The target is a reverse transcriptase Ty1/copia-type domain-containing protein from Austropuccinia psidii MF-1.

Target sequence: MLGVKITHDKNFISLDQQHFIESLLKLYGMGKCKPVSTPLPPQAHMGPASEDELARFKELKISYRSAIGSINYLSTASRPDLSYAVSSLSQFLENPGINHWNNFLHVLKYLNGSQDVGLV

Starting nanobody, numbered sequentially along the chain: DVQLVESGGGSVQAGGSLRLSCAASGKTFDVLLYGWFRQAPGKEREGVAAGLRHINRTYYADSVKGRFTVSLDNAENTVYLQMNSLKPEDTALYYCAALVKLVSLLVGEEDFDYWGQGTQVTVSS

Here is the predicted structure of the unmutated complex.
């Protein structure tokens, strides 16, 4: 659990997990994706990004760190099945490439197919 | 990187209505949550209403439920706060705020990344 409950009477909102996941899916264009059954594809390409892969990701103008932060929260709060994927993707926060981004999108496809797993 | 400009404030008699607008510009496609906050003289700033940008889900402080409605126009990058049945205690400086990092289910004032300058609402009896 998050560890600190913030009350609504001052400045705070409590989101439910399904709306959290749905917001992420829609933000990253995965609202109508075909679900997958594993957090990462078999033999995921997770090595350091090539020069081309870095350039292709930079063109998207997306915050990789924010995206990873969102699934990291889920992995610690209710989805330990994401732990390996999050740990792996977190290695590239300084230099993310399109290969890492595609693996992140795969995690979202997995979440789309398993939204009720780990609900509390 | 997101700029927010509130408008629509003013003076109104108790029982009246006002509609606040918040024009968002810049990297608005990154925004996940818009919020409305208010601060009355001598009081702490408090959350009023909020809406998720991508999902039809809204949140309200107990003191405004049933009277205020937040809505989003993504085509115009504009957030609205419809305020009905206004009371003198609704008198405050109203702020629009935007959150671009959704990394916790519990969201507080300090999690909002971008803020407007505020628009004054004054409700007379």
């Amino acid at each position: 659990m998050l560890g600190v409950k913030i009350t609504h009477d001052k400045n705070f909102i409590s989101l439910d997990q399904q709306h959290f996941i749905e917001s992420l899916l829609k933000l990253y264009g995965m609202g109508k994706c075909k679900p997958v059954s594993t957090p990462l594809p078999p033999q995921a390409h997770m090595g350091p990004a090539s020069e081309d892969e870095l350039a292709r990701f930079k063109e998207l103008k997306i915050s990789y760190r924010s995206a990873i932060g969102s699934i990291n929260y889920l992995s610690t709060a209710s989805r330990p099945d994401l732990s390996y994927a999050v740990s792996s993707l977190s290695q590239f926060l300084e230099n993310p490439g399109i290969n890492h981004w595609n693996n992140f999108l795969h995690v979202l496809k997995y979440l789309n197919g398993s939204q009720d797993v780990g609900l509390v | 990187d997101v700029q927010l400009v509130e408008s629509g404030g003013g003076s109104v008699q108790a029982g009246g209505s006002l509609r606040l607008s918040c024009a968002a510009s810049g990297k608005t496609f990154d925004v996940l949550l818009y919020g409305w906050f208010r601060q009355a003289p001598g009081k702490e700033r408090e959350g009023v209403a909020a809406g998720l940008r991508h999902i039809n889900r809204t949140y309200y402080a107990d003191s405004v439920k049933g009277r205020f409605t937040v809505s989003l126009d993504n085509a115009e990058n504009t957030v609205y706060l419809q305020m009905n049945s206004l009371k003198p205690e609704d008198t405050a400086l109203y702020y629009c705020a935007a959150l671009v990092k959704l990394v916790s289910l519990l969201v507080g004032e300090e999690d909002f990344d971008y803020w407007g300058q505020g628009t004054q609402v004054t409700v007379s009896s």

Every structure and every shift in binding here is a prediction, not a measurement.

Q: The binder's Tyr59 (CDR2) lies against target Ile13 and Leu15, while its Leu102 (CDR3) meets target Leu15 and Phe20 and makes a backbone hydrogen bond to Ser70. With tyrosine 59 to phenylalanine and leucine 102 to isoleucine, is the predicted binder stronger or weaker?

A: Weaker, with no reliable placement on the target. The lost hydroxyl or isoleucine's earlier branching could be responsible. The starting sequence remains the working design.

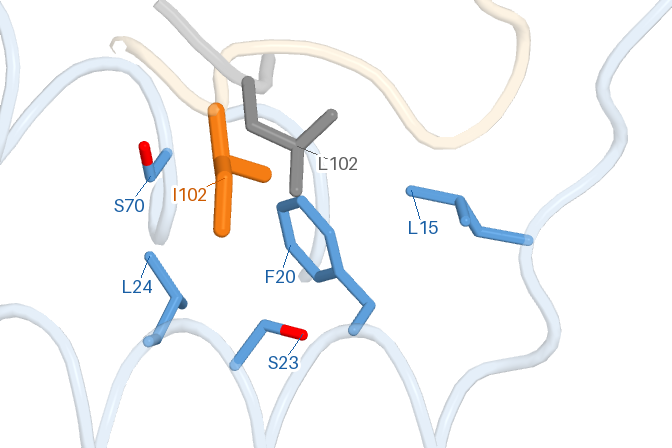
Leucine 102 to isoleucine near target Leu15, Phe20 and Ser70, with the old side chain gray, the new one orange and target residues blue. In every panel, a dashed line is a polar contact in that particular model; the text follows the consensus of the predictions, so the two can differ.

Q: In CDR3, Leu106 rests on target Ser14 and Gly108 grazes Asn11 and Phe12. Is predicted binding impaired by leucine 106 to proline with glycine 108 to aspartate?

A: Yes, severely, and the docking becomes uncertain. The binder's neighboring residues 105 and 107 pair with the target backbone, an arrangement that proline's rigidity or the loss of glycine's flexibility may disturb.

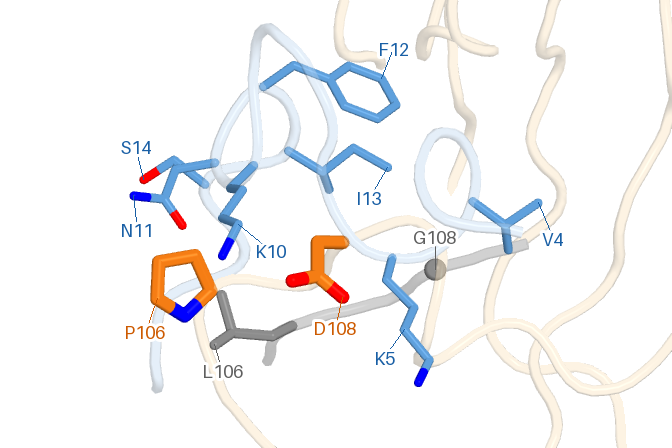
Leucine 106 to proline and glycine 108 to aspartate beside target Asn11, Phe12 and Ser14.

Q: Leu32 in CDR1 leans on target Leu27. Is modelled binding tighter or looser after leucine 32 to isoleucine?

A: Tighter, and the change is kept. Ile32 touches the same residue, so branching nearer the backbone may simply fit this helix surface better.

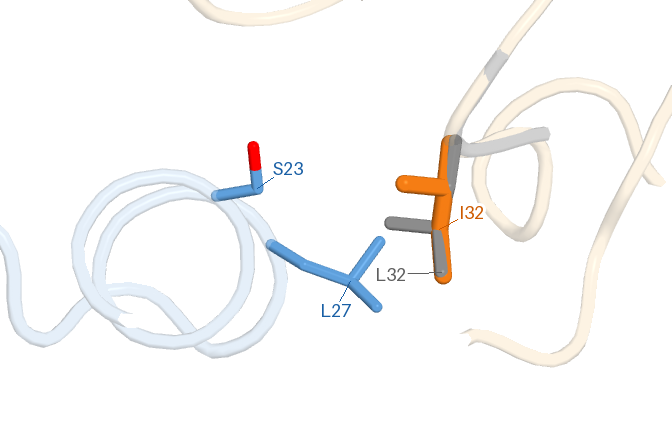
Leucine 32 to isoleucine near target Ser23 and Leu27.

Q: Arg57 in CDR2 lies against target His19. Does arginine 57 to serine give a stronger predicted binder than the working design, or a weaker one?

A: A weaker one. Serine hydrogen-bonds to His19, while the binder's Ile55 trades target Ser23 for Lys26 and its Tyr59 picks up Leu15. These gains apparently cannot replace the surface that arginine's long side chain covers.

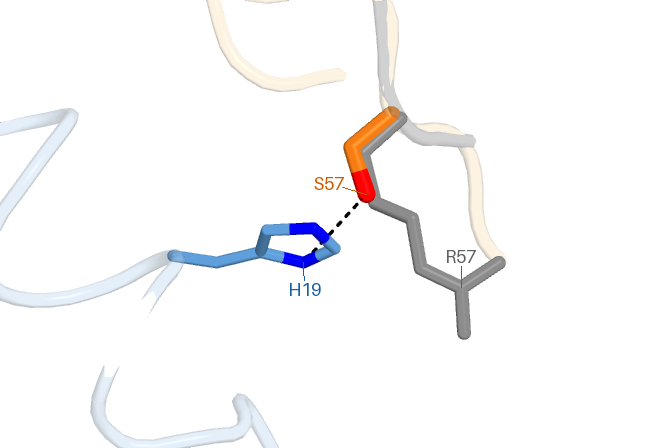
Arginine 57 to serine beside target His19.

Q: His54 in CDR2 contacts target Lys26 and Leu27. Val107 in CDR3 pairs its backbone with target Phe12 and Ile13 and rests on Ile13. Do histidine 54 to leucine and valine 107 to isoleucine impair computed binding?

A: Not at all; it is enhanced, and both are carried forward. Leu54 keeps histidine's partners. Ile107 holds Ile13 and reaches Leu15, though the Phe12 bond goes. The binder's Phe112 gains Ile13 as Leu102 loses Leu15. More hydrocarbon against nonpolar surfaces probably helps, but the credit cannot be divided.

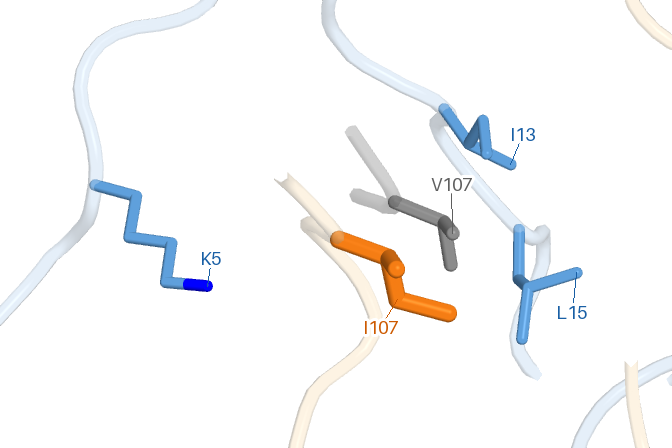
Valine 107 to isoleucine near target Ile13 and Leu15.

Q: Arg53 in CDR2 only brushes target Leu27. Should we expect tighter or looser binding after arginine 53 to leucine?

A: Much looser, by prediction. Leu53 finds no lasting partner, and the binder's Phe112 leaves Ile13. The contacts hardly explain so large a loss; arginine may support the loop's shape.

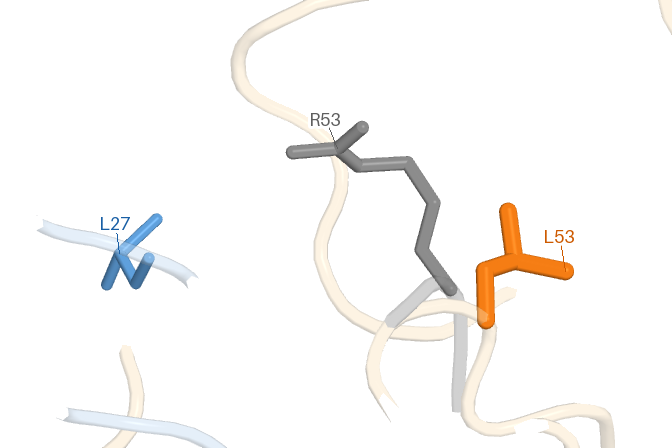
Arginine 53 to leucine near target Leu27.

Q: Asp30 in CDR1 skims target Leu27, and Val103 in CDR3 sits on target Gly69. Do aspartate 30 to asparagine and valine 103 to glycine make the modelled binder stronger or weaker?

A: Weaker. Asn30 stays marginal, and Gly103 merely grazes Phe20 and Tyr73. Valine probably fills the space over the target's glycine, although the lost charge at 30 could also matter.

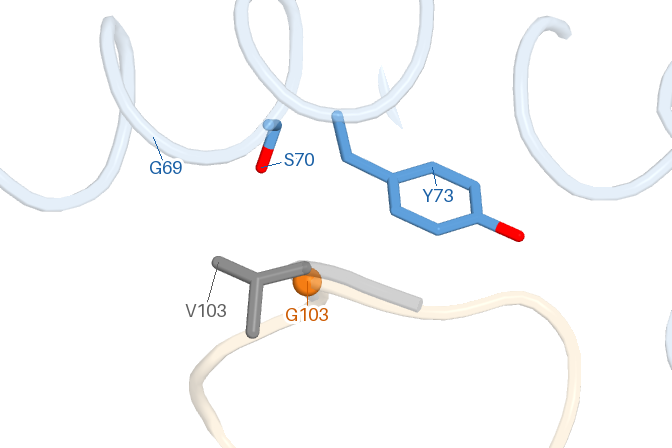
Valine 103 to glycine near target Gly69, Ser70 and Tyr73.

Q: The binder's Leu54 covers target Lys26 and Leu27, and its Tyr59 touches Ile13. Is predicted binding harmed by leucine 54 to isoleucine with tyrosine 59 to glycine?

A: Yes, badly, and no dependable complex emerges. Removing a whole aromatic ring seems the likelier cause, but this step does not separate the two.

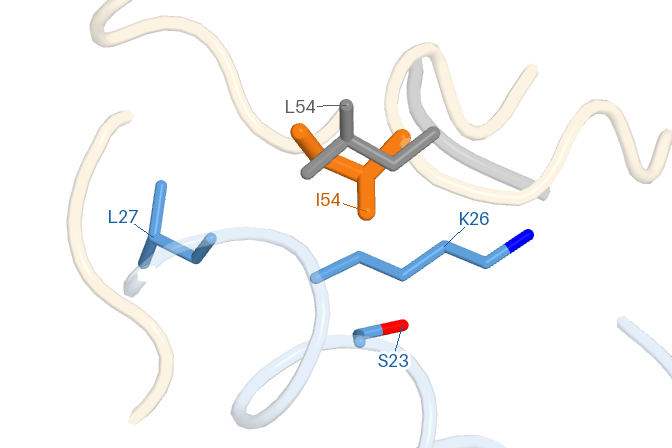
Leucine 54 to isoleucine near target Lys26 and Leu27.

Q: The binder's Arg57 meets target His19, and its Leu106 meets Ser14. Is computed binding tighter or looser after arginine 57 to leucine and leucine 106 to glutamine?

A: Far looser. The binder shifts, placing Leu57 on Phe20 and Ser23, while Gln106 hydrogen-bonds to Asn11 and Ser14. Its Ile32, Leu52 and Leu54 exchange target Leu27, Leu15 and Lys26 for Tyr73, Phe20 and Ser66, respectively. The new bonds apparently do not repay the disrupted packing.

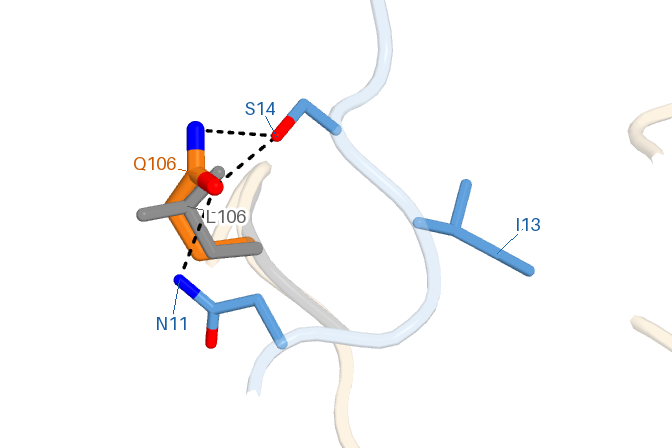
Leucine 106 to glutamine near target Asn11 and Ser14, with the old binder laid onto the new pose.

Q: Ile55 in CDR2 touches target His19, Glu22 and Ser23. Leu105 in CDR3 nestles among target Leu15, Phe20 and Tyr73, with backbone hydrogen bonds to Leu15 and Tyr73. Do isoleucine 55 to valine and leucine 105 to phenylalanine give a stronger or weaker predicted binder?

A: A stronger one, which becomes the working design. Val55 retains only Glu22. Phe105 keeps both bonds and contacts Gln17, Phe20, Tyr73 and Leu74, while the binder's Leu102 regains Leu15 and Tyr59 adds Phe12. The ring plausibly fills this aromatic pocket better, though valine may contribute.

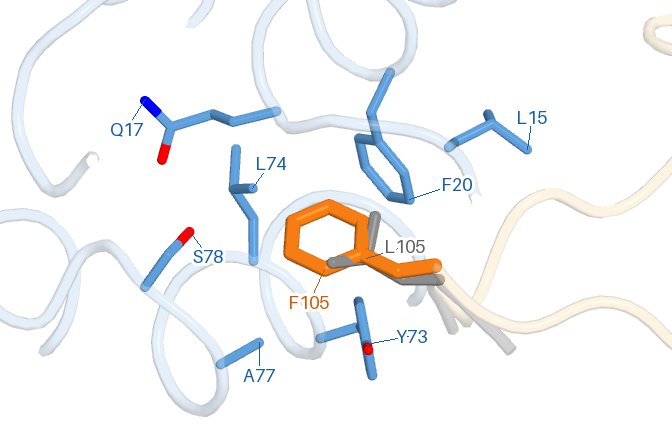
Leucine 105 to phenylalanine among target Gln17, Phe20, Tyr73 and Leu74.

Q: In CDR3, Ser104 rests on target Tyr73 and Leu106 on Ser14. Does modelled binding suffer with serine 104 to glycine and leucine 106 to isoleucine?

A: Yes, it is impaired. Gly104 only brushes the target. Ile106 adds Asn11 and Ile107 bonds to the Phe12 backbone, but the binder's Tyr59, Leu102 and Phe112 each lose a hydrophobic partner. Glycine may slacken the loop, or isoleucine may reposition it.

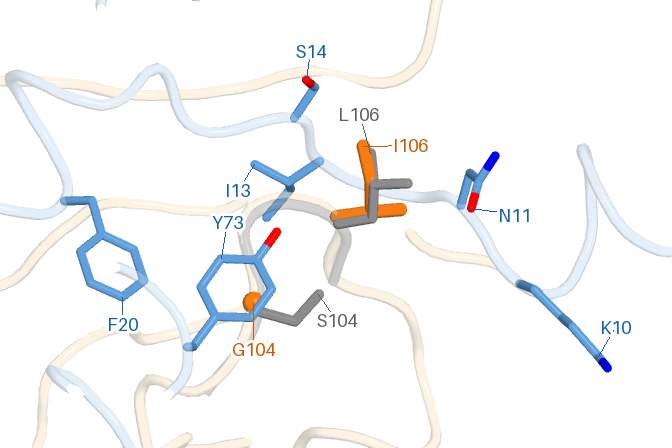
Serine 104 to glycine and leucine 106 to isoleucine near target Asn11, Ser14 and Tyr73.

Q: The binder's Leu102 touches target Leu15, Phe20 and Leu24, and its Phe105 occupies the pocket by Tyr73 and Leu74. Is predicted binding tighter or looser after leucine 102 to valine and phenylalanine 105 to leucine?

A: Much looser. Val102 keeps only Phe20 and loses the Ser70 bond, Leu105 falls short of Leu74, and the binder's Ile32 leaves Leu27. Shrinking both residues probably underfills the core, despite a new salt bridge from Arg57 to target Asp16.

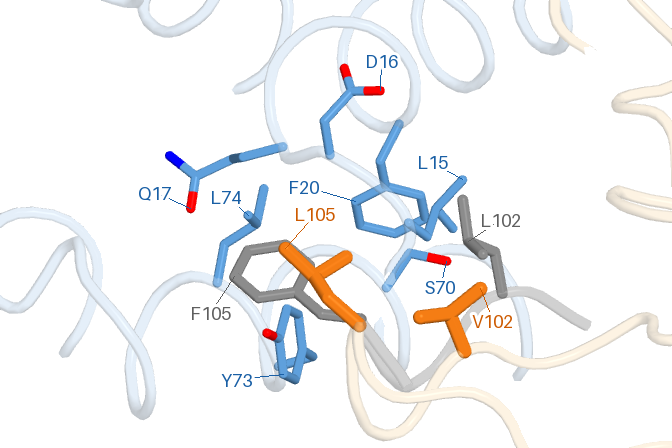
Leucine 102 to valine and phenylalanine 105 to leucine near target Leu15, Phe20, Tyr73 and Leu74.

Q: The binder's Arg53 grazes target Leu27, and its Tyr59 spans Phe12, Ile13 and Leu15. With arginine 53 to tyrosine and tyrosine 59 to phenylalanine, is the computed binder stronger or weaker?

A: Far weaker. Tyr53 makes no stable contact, Phe59 loses Phe12, and Leu102 loses Leu15. Replacing Arg53 was costly on its own, so its removal may matter again, though phenylalanine 59 has also appeared in an earlier setback.

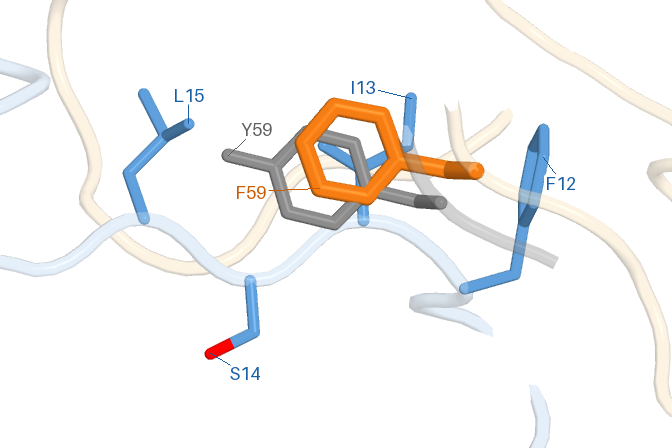
Tyrosine 59 to phenylalanine near target Phe12, Ile13 and Leu15.

Q: In CDR3, Lys101 skims target Ser66 and Leu106 lies on Ser14. Is predicted binding impaired by lysine 101 to proline with leucine 106 to histidine?

A: Yes. Pro101 has no consistent contact, His106 touches Asn11 and hydrogen-bonds to Ser14, and the binder's Tyr59 loses Phe12. Proline may strain the loop, or histidine may pack less well than leucine.

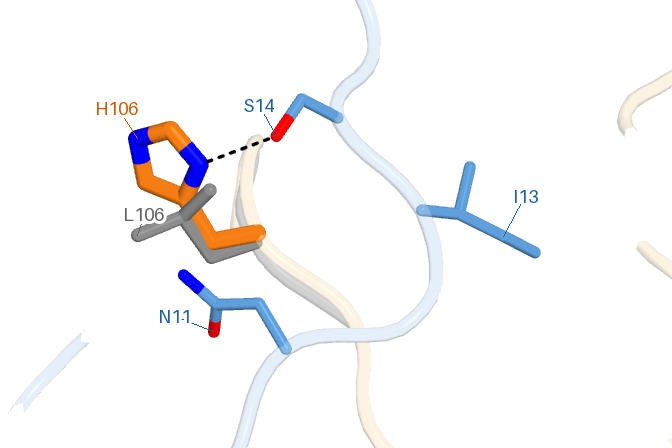
Leucine 106 to histidine near target Asn11 and Ser14.

Q: The binder's Ile32 rests on target Leu27. Is modelled binding tighter or looser after isoleucine 32 to valine?

A: Neither, really, so Ile32 stays. Valine still reaches Leu27, although the binder's Tyr59 and Leu102 lose Leu15. The branching that valine shares with isoleucine may matter more here than size.

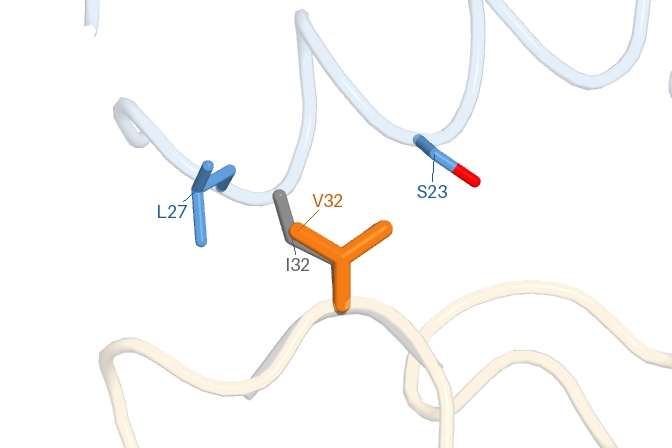
Isoleucine 32 to valine near target Ser23 and Leu27.

The best design overall carries Ile32, Leu54, Val55, Phe105 and Ile107. It is predicted to bind far better than the start, with a confidently modelled interface.

Final sequence: DVQLVESGGGSVQAGGSLRLSCAASGKTFDVILYGWFRQAPGKEREGVAAGLRLVNRTYYADSVKGRFTVSLDNAENTVYLQMNSLKPEDTALYYCAALVKLVSFLIGEEDFDYWGQGTQVTVSS

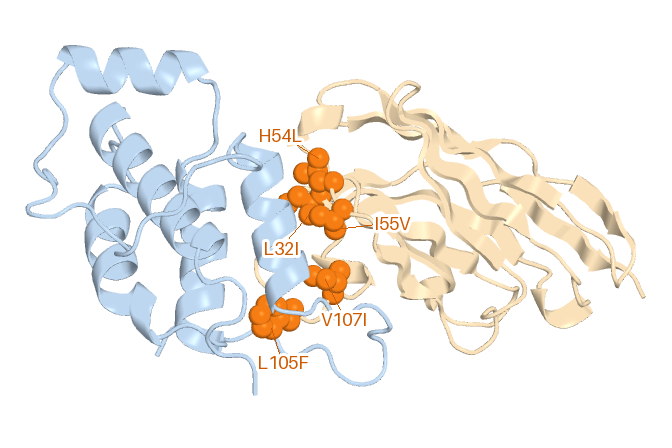
The final complex, with the target pale blue, the binder pale orange and side chains that differ from the start as orange spheres.

The predictions favor a largely hydrophobic grip centered on CDR3: leucine at 102 against target Leu15, Phe20 and Leu24, phenylalanine at 105 by Tyr73 and Leu74, and isoleucine at 107 on Ile13. Backbone hydrogen bonds from 105 and 107 to target Leu15 and Ile13 secure the loop. Around it, they favor isoleucine or valine at 32 and leucine at 54 against target Leu27, valine at 55 by Glu22, and tyrosine at 59 over Phe12, Ile13 and Leu15. At the rim, the binder's Glu44 and Asp111 form salt bridges with target Lys10 and Lys5, though neither was varied.

The clearest things to avoid are replacing the binder's Arg53, despite its slight contact, and shortening Arg57. On evidence from paired changes only, the predictions also discourage smaller core side chains, new glycines or prolines in CDR3, and substitutions at Tyr59, Leu102 or Leu106, even those that add hydrogen bonds.